The target is a DUF2917 domain-containing protein from Oxalobacteraceae.

Target sequence: MKNIVAHDFLVLQPRQLISVSADVALTMQIDNGCVWVTIEGDNEDYWLFGGDTLALIAGRHVVIEADKVFSRIDFLPSLQLADRQCMPIPVASSDVEALADY

Starting antibody Fv, numbered sequentially along each chain: VH: EVQLVESGGGLVQPKGSLKLSCAASGFNFEKYDMNWVRQAPGKGLEWVARISRISSETVTYYADSVKDRFTISRDDSQSMLYLQMNNLKTEDTAMYYCVRSSRFYWGQGTSVTVSS VL: DIQMTQSPASLSASVGETVTITCRASGNINDQLAWFQQKQGKSPQLLVYNAQYLMDGVPSRFSGSGSGTQYSLKINSLQPEDFGSYYCQHYYDPPRTFGGGTKLEIK

The predicted pose of the binder on its target:
Amino acid sequence: MKNIVAHDFLVLQPRQLISVSADVALTMQIDNGCVWVTIEGDNEDYWLFGGDTLALIAGRHVVIEADKVFSRIDFLPSLQLADRQCMPIPVASSDVEALADY
Amino acid sequence: EVQLVESGGGLVQPKGSLKLSCAASGFNFEKYDMNWVRQAPGKGLEWVARISRISSETVTYYADSVKDRFTISRDDSQSMLYLQMNNLKTEDTAMYYCVRSSRFYWGQGTSVTVSS
Amino acid sequence: DIQMTQSPASLSASVGETVTITCRASGNINDQLAWFQQKQGKSPQLLVYNAQYLMDGVPSRFSGSGSGTQYSLKINSLQPEDFGSYYCQHYYDPPRTFGGGTKLEIK
Repeated sequence: MKNIVAHDFLVLQPRQLISVSADVALTMQIDNGCVWVTIEGDNEDYWLFGGDTLALIAGRHVVIEADKVFSRIDFLPSLQLADRQCMPIPVASSDVEALADY
Repeated sequence: EVQLVESGGGLVQPKGSLKLSCAASGFNFEKYDMNWVRQAPGKGLEWVARISRISSETVTYYADSVKDRFTISRDDSQSMLYLQMNNLKTEDTAMYYCVRSSRFYWGQGTSVTVSS
Repeated sequence: DIQMTQSPASLSASVGETVTITCRASGNINDQLAWFQQKQGKSPQLLVYNAQYLMDGVPSRFSGSGSGTQYSLKINSLQPEDFGSYYCQHYYDPPRTFGGGTKLEIK
């Protein structure tokens, strides 16, 4: 289980699955790709495309699974806009794929 | 099962007003961005408005063609999406669709005709 | 604002033929492109997401391709149920605009 903080990102290969949690509320934004998300205590399976966002509650176990496509996920402070163009997260282009370093 | 059911369409005169509703069910409505998309008779699809939720704040976006005349709003406790349309013009005549951003679920549409 | 230019606007074809519909974006949309099918009198249905991936239940005779600013939907071996209108839409930066559509009619 990985602890996620604001401005972290994940890169998942197709069908790759990871469990995460955060100590504070965050907004999860799909930069590109397509993912399934389940959240402890929430009975919905979220299917998110690039540009979609999902609010994360602090302390909840979150499972993220990439669909058929390589997926990049950014984690934003809860007060930022969901629209990537309004609030881009700078990342180094050399960051590697799935399970990117925290 | 995701369902989106639009209502409130009808015949209205130019410069008139109309309020459209969309009843949502089968998903956690408050977690999703919602849209209105319209289609004039025999024409293509045109995005109209979007309402996003960022933490405790609501952010709205409008196509230039409807800016300052249309207002998108939502009631998360009732799982309802709304479109208030003011100062209507004949070019606003269209089928209006309620669309969930994620996975692009579409309602069946409600028809608006602006004619004298 | 990113504009989507879709062509052709209309297309006549026979059952069994192969057709290709194209969309050009006025700027990079990072493959965040969807294709929709709309049958007469019905709401649009999603066929393709992220430029090339088919929704479950969509026949394999449909394929999406492209990257950057140029994208295509190809329908191999047309069937009677494939006639209708097709739209692309980018879902990158707002506004998330549609292409002008392609009406696919039986010859």

Every structure and binding effect described here is computed rather than measured.

Round 1 tries heavy Y32G. Modelled in complex with the target, the variant is seemingly no different as a binder. Tyr32, in CDR-H1, hydrogen-bonds to target Glu44 and packs against it and Tyr46, whereas glycine only grazes target Thr53 and Leu54. The pose shifts, and a new salt bridge from heavy Lys31 to target Asp42 may offset the loss. The starting design remains the incumbent.

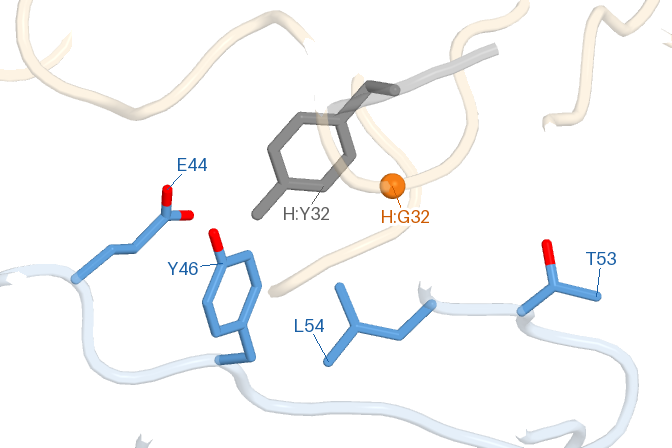
Heavy Y32G with target Glu44, Tyr46, Thr53 and Leu54, showing the old side chain in gray, the new in orange and the target in blue. Only one of the repeated predictions is pictured each time, with dashes for its possible hydrogen bonds; the text counts only contacts that most of the models share.

Round 2 pairs light D93S with light R96W, and the variant shows unchanged predicted binding. In CDR-L3, Arg96 only brushes target Gly51, while Asp93 and both replacements lack steady contacts. The pose moves, and neither substitution is kept.

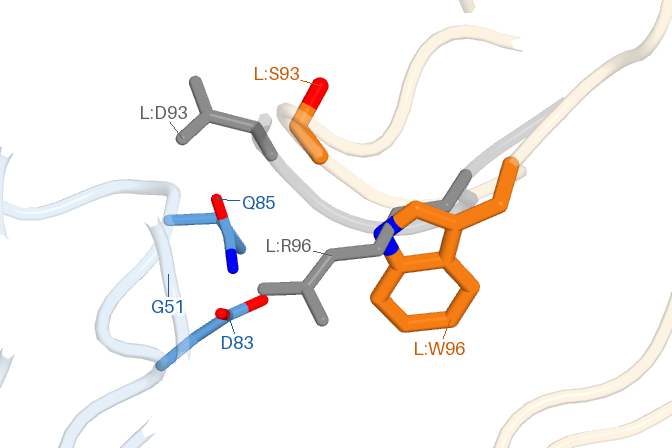
Light D93S and R96W with target Gly51, Asp83 and Gln85.

For light R96K, in round 3, computed binding is steady. Lysine preserves the charge but gives up the faint touch on target Gly51. In the shifted pose, heavy Ser102 loses its hydrogen bond to target Asp52, apparently at little cost. The incumbent stays.

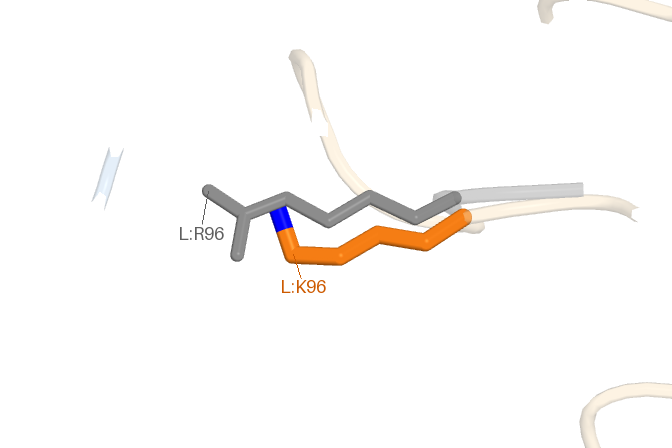
Light R96K, with the old binder laid onto the new pose and no target residue near enough to draw.

Following light Y49P in round 4, the complex shows severely impaired predicted binding. Framework Tyr49 packs against target Cys34 and Phe49 and hydrogen-bonds to Asp67. Proline retains only the Phe49 contact, and as the pose shifts, heavy Phe104 and light Leu46 both leave that target ring. The tyrosine probably helps organize this hydrophobic cluster, though proline may also strain the backbone. It is discarded.

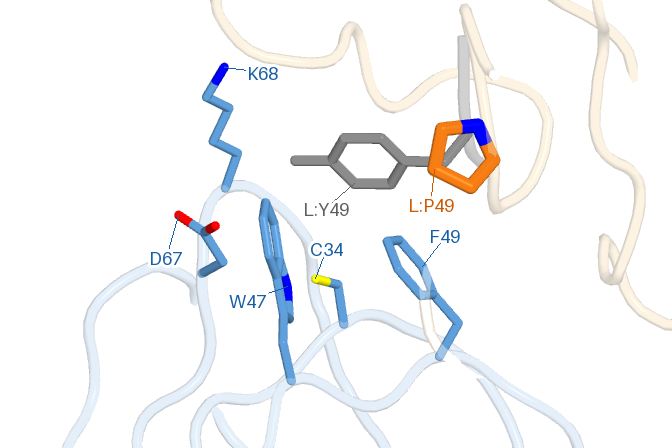
Light Y49P with target Cys34, Trp47, Phe49, Asp67 and Lys68.

Round 5 tries light P94Q, which in the modelled complex seems to bind about as well as the incumbent. Neither residue at this CDR-L3 position holds a steady contact. A shifted pose brings hydrogen bonds to target Asn32 and the Gly50 and Lys68 backbones, but costs the one to Asp52 and some packing on Gly50. The trade appears even, and proline stays.

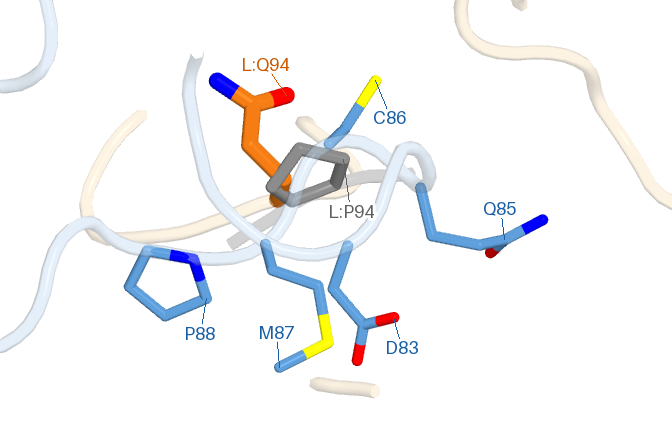
Light P94Q with target Asp83, Gln85, Cys86, Met87 and Pro88.

In round 6, the light P94Y variant shows better predicted binding. Tyrosine makes no steady contact either, so its effect is presumably indirect. The pose shifts and heavy Asp33 hydrogen-bonds to the side chain and backbone of target Thr53. This may outweigh its approach to the like-charged target Asp52 and the same losses seen with glutamine. The variant becomes the incumbent.

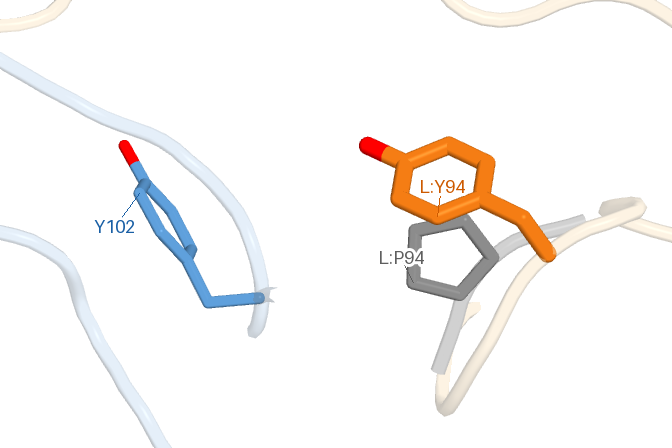
Light P94Y with target Tyr102, the old binder laid onto the new pose.

For light Y53H with light Y91V, in round 7, computed binding is much lower. In the incumbent, Tyr53 of CDR-L2 lies against target Lys68 and Val69 and hydrogen-bonds to the Lys68 backbone, while Tyr91 of CDR-L3 covers target Phe49 and Gly50. The variant cannot be placed reliably, so its contacts are unknown and neither substitution can be singled out. Both are dropped.

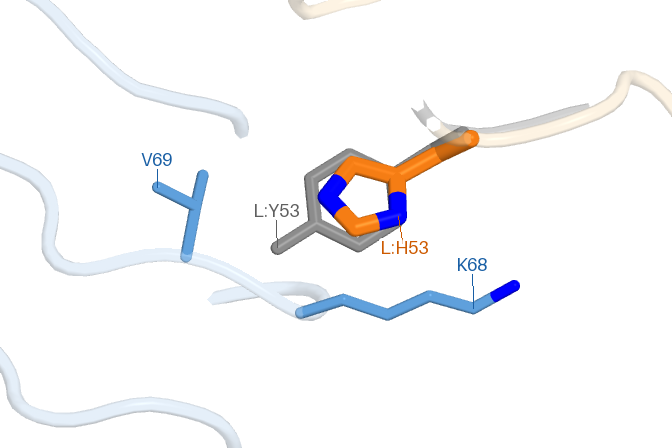
Light Y53H with target Lys68 and Val69, the variant laid onto the earlier design's pose.

Following light R96W alone in round 8, the complex shows impaired predicted binding. Only a glancing contact with target Gly51 disappears, which hardly explains the decline. Round 2 tolerated this tryptophan alongside light Ser93 and Pro94, so context may matter. The incumbent stays.

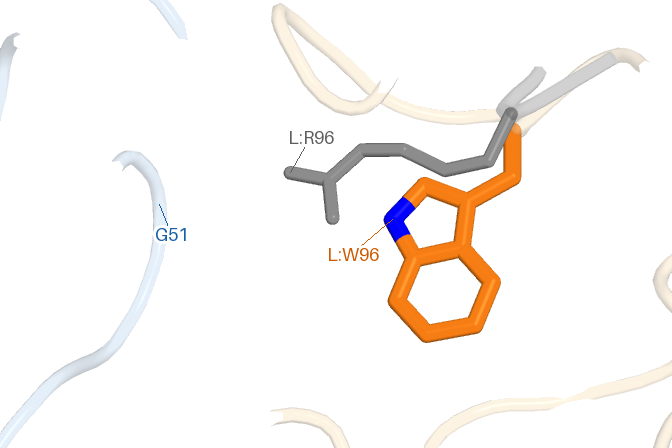
Light R96W with target Gly51.

Round 9 tries heavy Y32K, and the modelled variant is seemingly a far weaker binder. Lysine still packs against target Glu44 and Tyr46 and replaces the hydrogen bond to Glu44 with a salt bridge, but heavy Lys31 loses its bond to the target Ala55 backbone. Since glycine was tolerated earlier, losing the ring is an incomplete explanation. A second lysine may instead disturb its neighbor. Tyrosine stays.

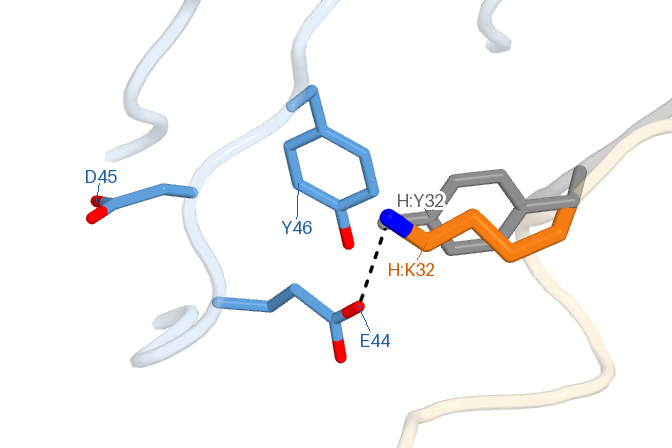
Heavy Y32K with target Glu44, Asp45 and Tyr46.

In round 10, the heavy K31V variant shows much poorer predicted binding. Valine keeps the packing on target Tyr46 and Leu54 but cannot hydrogen-bond to the Ala55 backbone, and heavy Asn28 loses a hydrogen bond and packing with target Glu44. A long side chain with a donor tip seems to help seat CDR-H1, and lysine is retained.

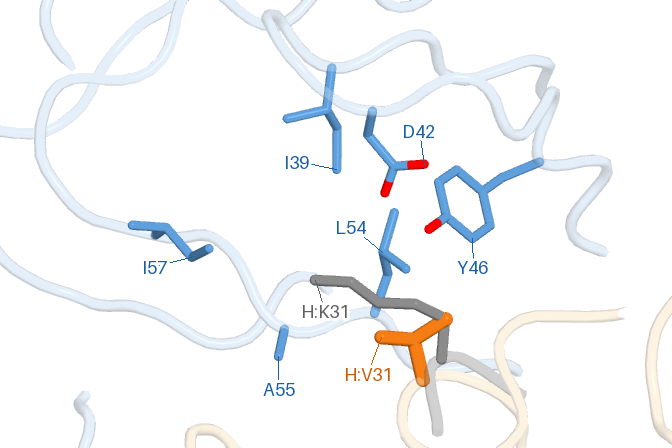
Heavy K31V with target Ile39, Asp42, Tyr46, Leu54, Ala55 and Ile57.

For heavy N28D with heavy V59L, in round 11, computed binding is lower. Asn28 hydrogen-bonds to target Asp42, Glu44 and Tyr46. Aspartate keeps only the backbone bond to Glu44 and sets a negative charge beside both acids, while heavy Lys31 exchanges target Ala55 for a salt bridge to Asp42. Position 59 in CDR-H2 has no steady contact either way, so repulsion is a plausible cause, although it is not isolated. Neither substitution is kept.

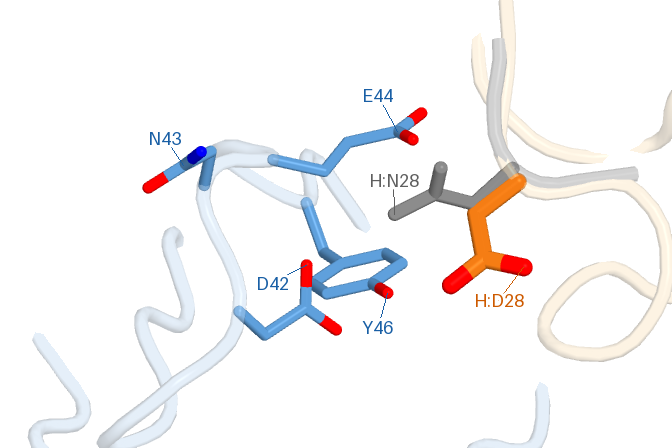
Heavy N28D with target Asp42, Asn43, Glu44 and Tyr46.

Following heavy Y32F and light Y53L in round 12, the complex shows impaired predicted binding. Both replacements preserve packing, Phe32 on target Glu44 and Tyr46, and Leu53 on target Lys68, Val69 and now Asp67. The hydrogen bonds to Glu44 and the Lys68 backbone leave with the hydroxyls, and heavy Asn28 also loses a bond to Glu44. Either substitution could be responsible, and both are dropped.

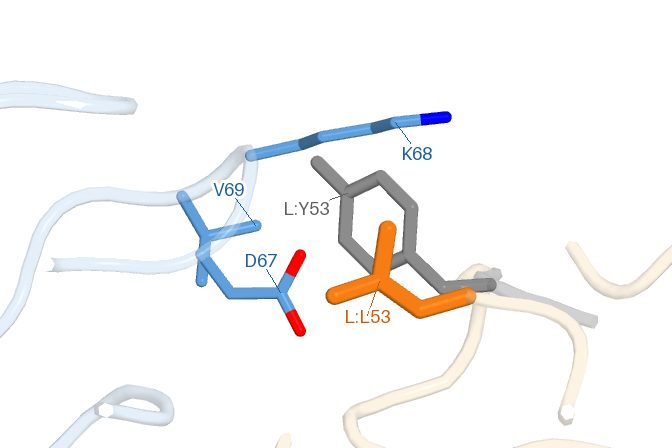
Light Y53L with target Asp67, Lys68 and Val69.

Round 13 tries light Y91E, which in the modelled complex appears to be a much weaker binder. Glutamate scarcely reaches target Phe49 and Gly50, where tyrosine packed. The pose shifts, light Leu46 leaves target Phe49, and heavy Ser102 loses its bond to the target Trp47 backbone. A flexible acid is probably a poor substitute for a broad ring on this nonpolar surface. The incumbent stays.

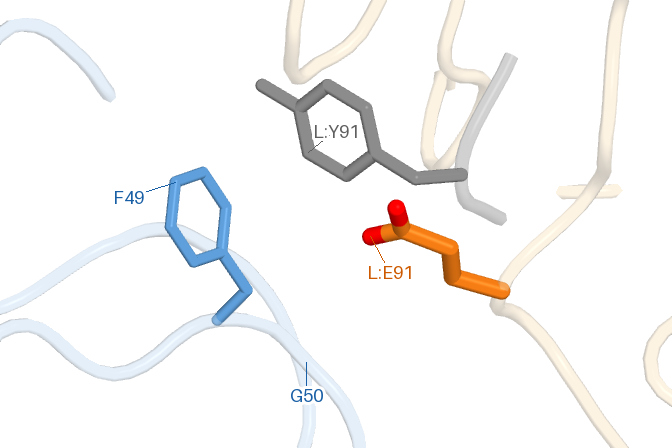
Light Y91E with target Phe49 and Gly50.

In round 14, the variant carrying heavy K31R and light Y53N shows poorer predicted binding. Arginine keeps the lysine's contacts and adds a salt bridge to target Asp42 and a hydrogen bond to Tyr46. Asparagine still touches target Lys68 but loses the backbone bond and Val69. The visible losses lie on the light chain, though the pairing leaves arginine's own effect unknown. Neither is kept.

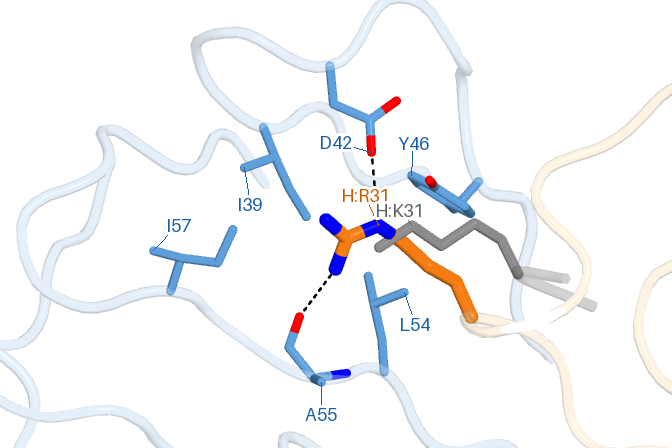
Heavy K31R with target Ile39, Asp42, Tyr46, Leu54, Ala55 and Ile57.

For heavy S52Q, in round 15, computed binding is higher. Ser52 in CDR-H2 only skims target Thr53, whereas the longer glutamine hydrogen-bonds to the target Gly51 backbone. Heavy Asp33 also gains packing on Thr53, and light Arg96 bonds to the target Gly50 backbone. The extra reach seems to draw this stretch into closer contact, and the variant becomes the incumbent.

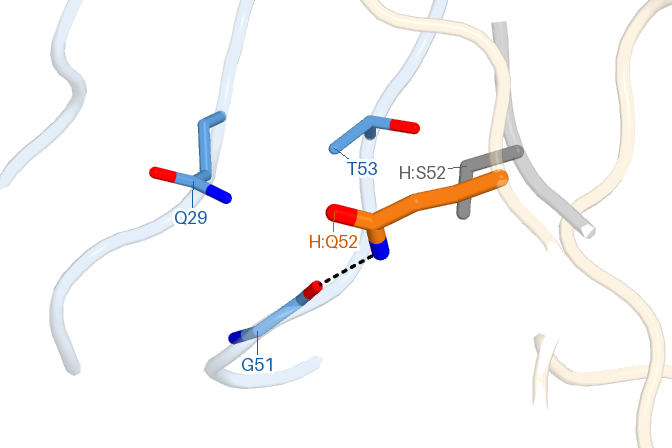
Heavy S52Q with target Gln29, Gly51 and Thr53.

Following heavy S101R and light Y53L in round 16, the complex shows severely impaired predicted binding. Ser101 in CDR-H3 hardly meets target Asp52, while arginine forms a salt bridge with it and bonds to the Gly50 backbone. However, the pose shifts and heavy Asp33 loses its hold on target Thr53. Leu53 keeps only packing on target Lys68. These losses may outweigh the new charge pairing, and both substitutions are dropped.

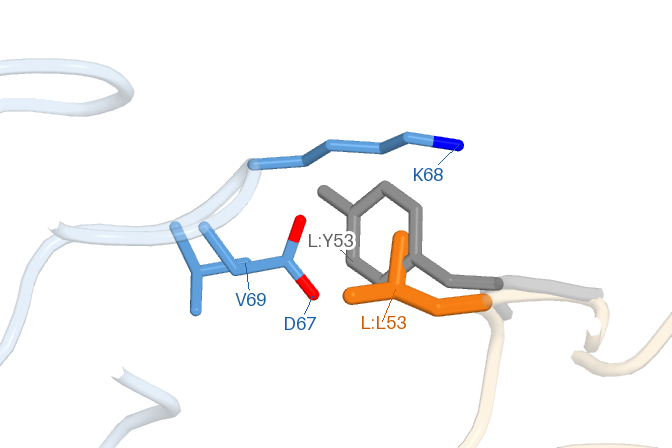
Light Y53L with target Asp67, Lys68 and Val69.

Round 17 tries heavy I54V, and the modelled variant is seemingly no different as a binder. Both branched side chains pack against target Thr27, suggesting that isoleucine's extra carbon adds little at this CDR-H2 position. The incumbent stays.

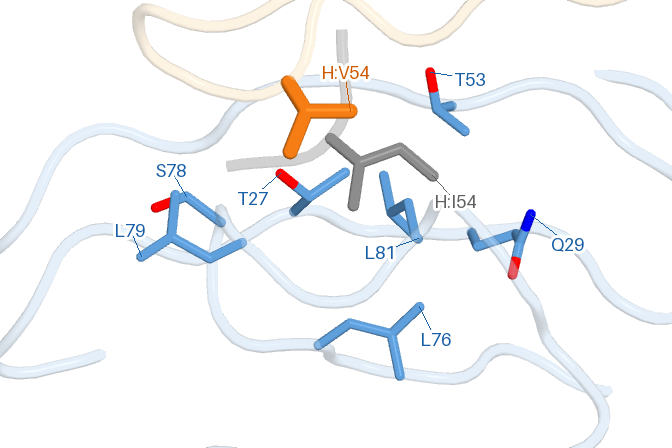
Heavy I54V with target Thr27, Gln29, Thr53, Leu76, Ser78, Leu79 and Leu81.

In round 18, the variant carrying heavy F104T and light R96Y shows better predicted binding. In CDR-H3, Phe104 packed against target Phe49, while threonine rests on Trp47. Heavy Ser102 now meets Phe49, and heavy Arg103 leaves target Trp36 and Trp47. Tyr96 gives up arginine's bond to the target Gly50 backbone and only brushes Gly51. Repacking around the target's rings may explain the gain, but neither substitution can be credited alone. Both are kept.

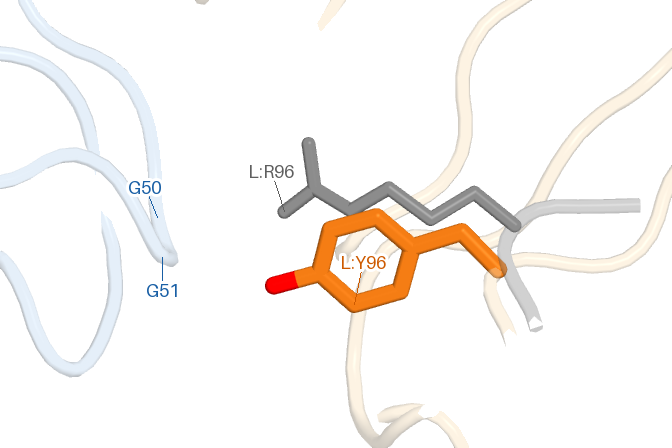
Light R96Y with target Gly50 and Gly51.

The best design overall carries heavy S52Q and F104T with light P94Y and R96Y. It has a confidently modelled interface and is predicted to bind far better than the start.

Final sequence: VH: EVQLVESGGGLVQPKGSLKLSCAASGFNFEKYDMNWVRQAPGKGLEWVARIQRISSETVTYYADSVKDRFTISRDDSQSMLYLQMNNLKTEDTAMYYCVRSSRTYWGQGTSVTVSS VL: DIQMTQSPASLSASVGETVTITCRASGNINDQLAWFQQKQGKSPQLLVYNAQYLMDGVPSRFSGSGSGTQYSLKINSLQPEDFGSYYCQHYYDYPYTFGGGTKLEIK

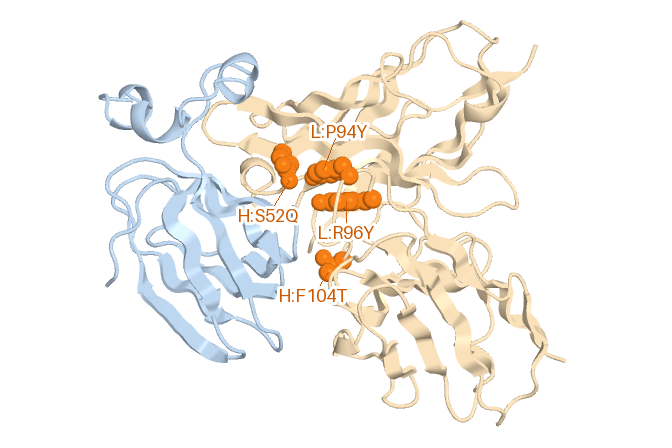
The final complex, with the target in pale blue, the binder in pale orange and side chains that differ from the start as orange spheres.

The predictions favor a binder that covers target Trp47, Phe49 and Gly50, with tyrosines at light 49 and 91 supported by light Leu46 and small residues at heavy 102 and 104. Light Tyr53 looks worth keeping against target Lys68 and Val69, although it was only replaced in combinations. Around target Asp42, Glu44 and Tyr46, they favor a neutral amide at heavy 28 and a long hydrogen-bond donor at heavy 31, with tyrosine a suitable choice at heavy 32. Along target Gly51 to Thr53, they favor polar groups that reach the backbone, as heavy Gln52 and Asp33 do. Light Tyr94 seems to help indirectly.

The predictions argue against shrinking or charging the side chains of those central light-chain tyrosines, shortening heavy Lys31, or placing an acid beside target Asp42 and Glu44. A new salt bridge is no assurance of better predicted binding, especially when existing hydrogen bonds are lost with it.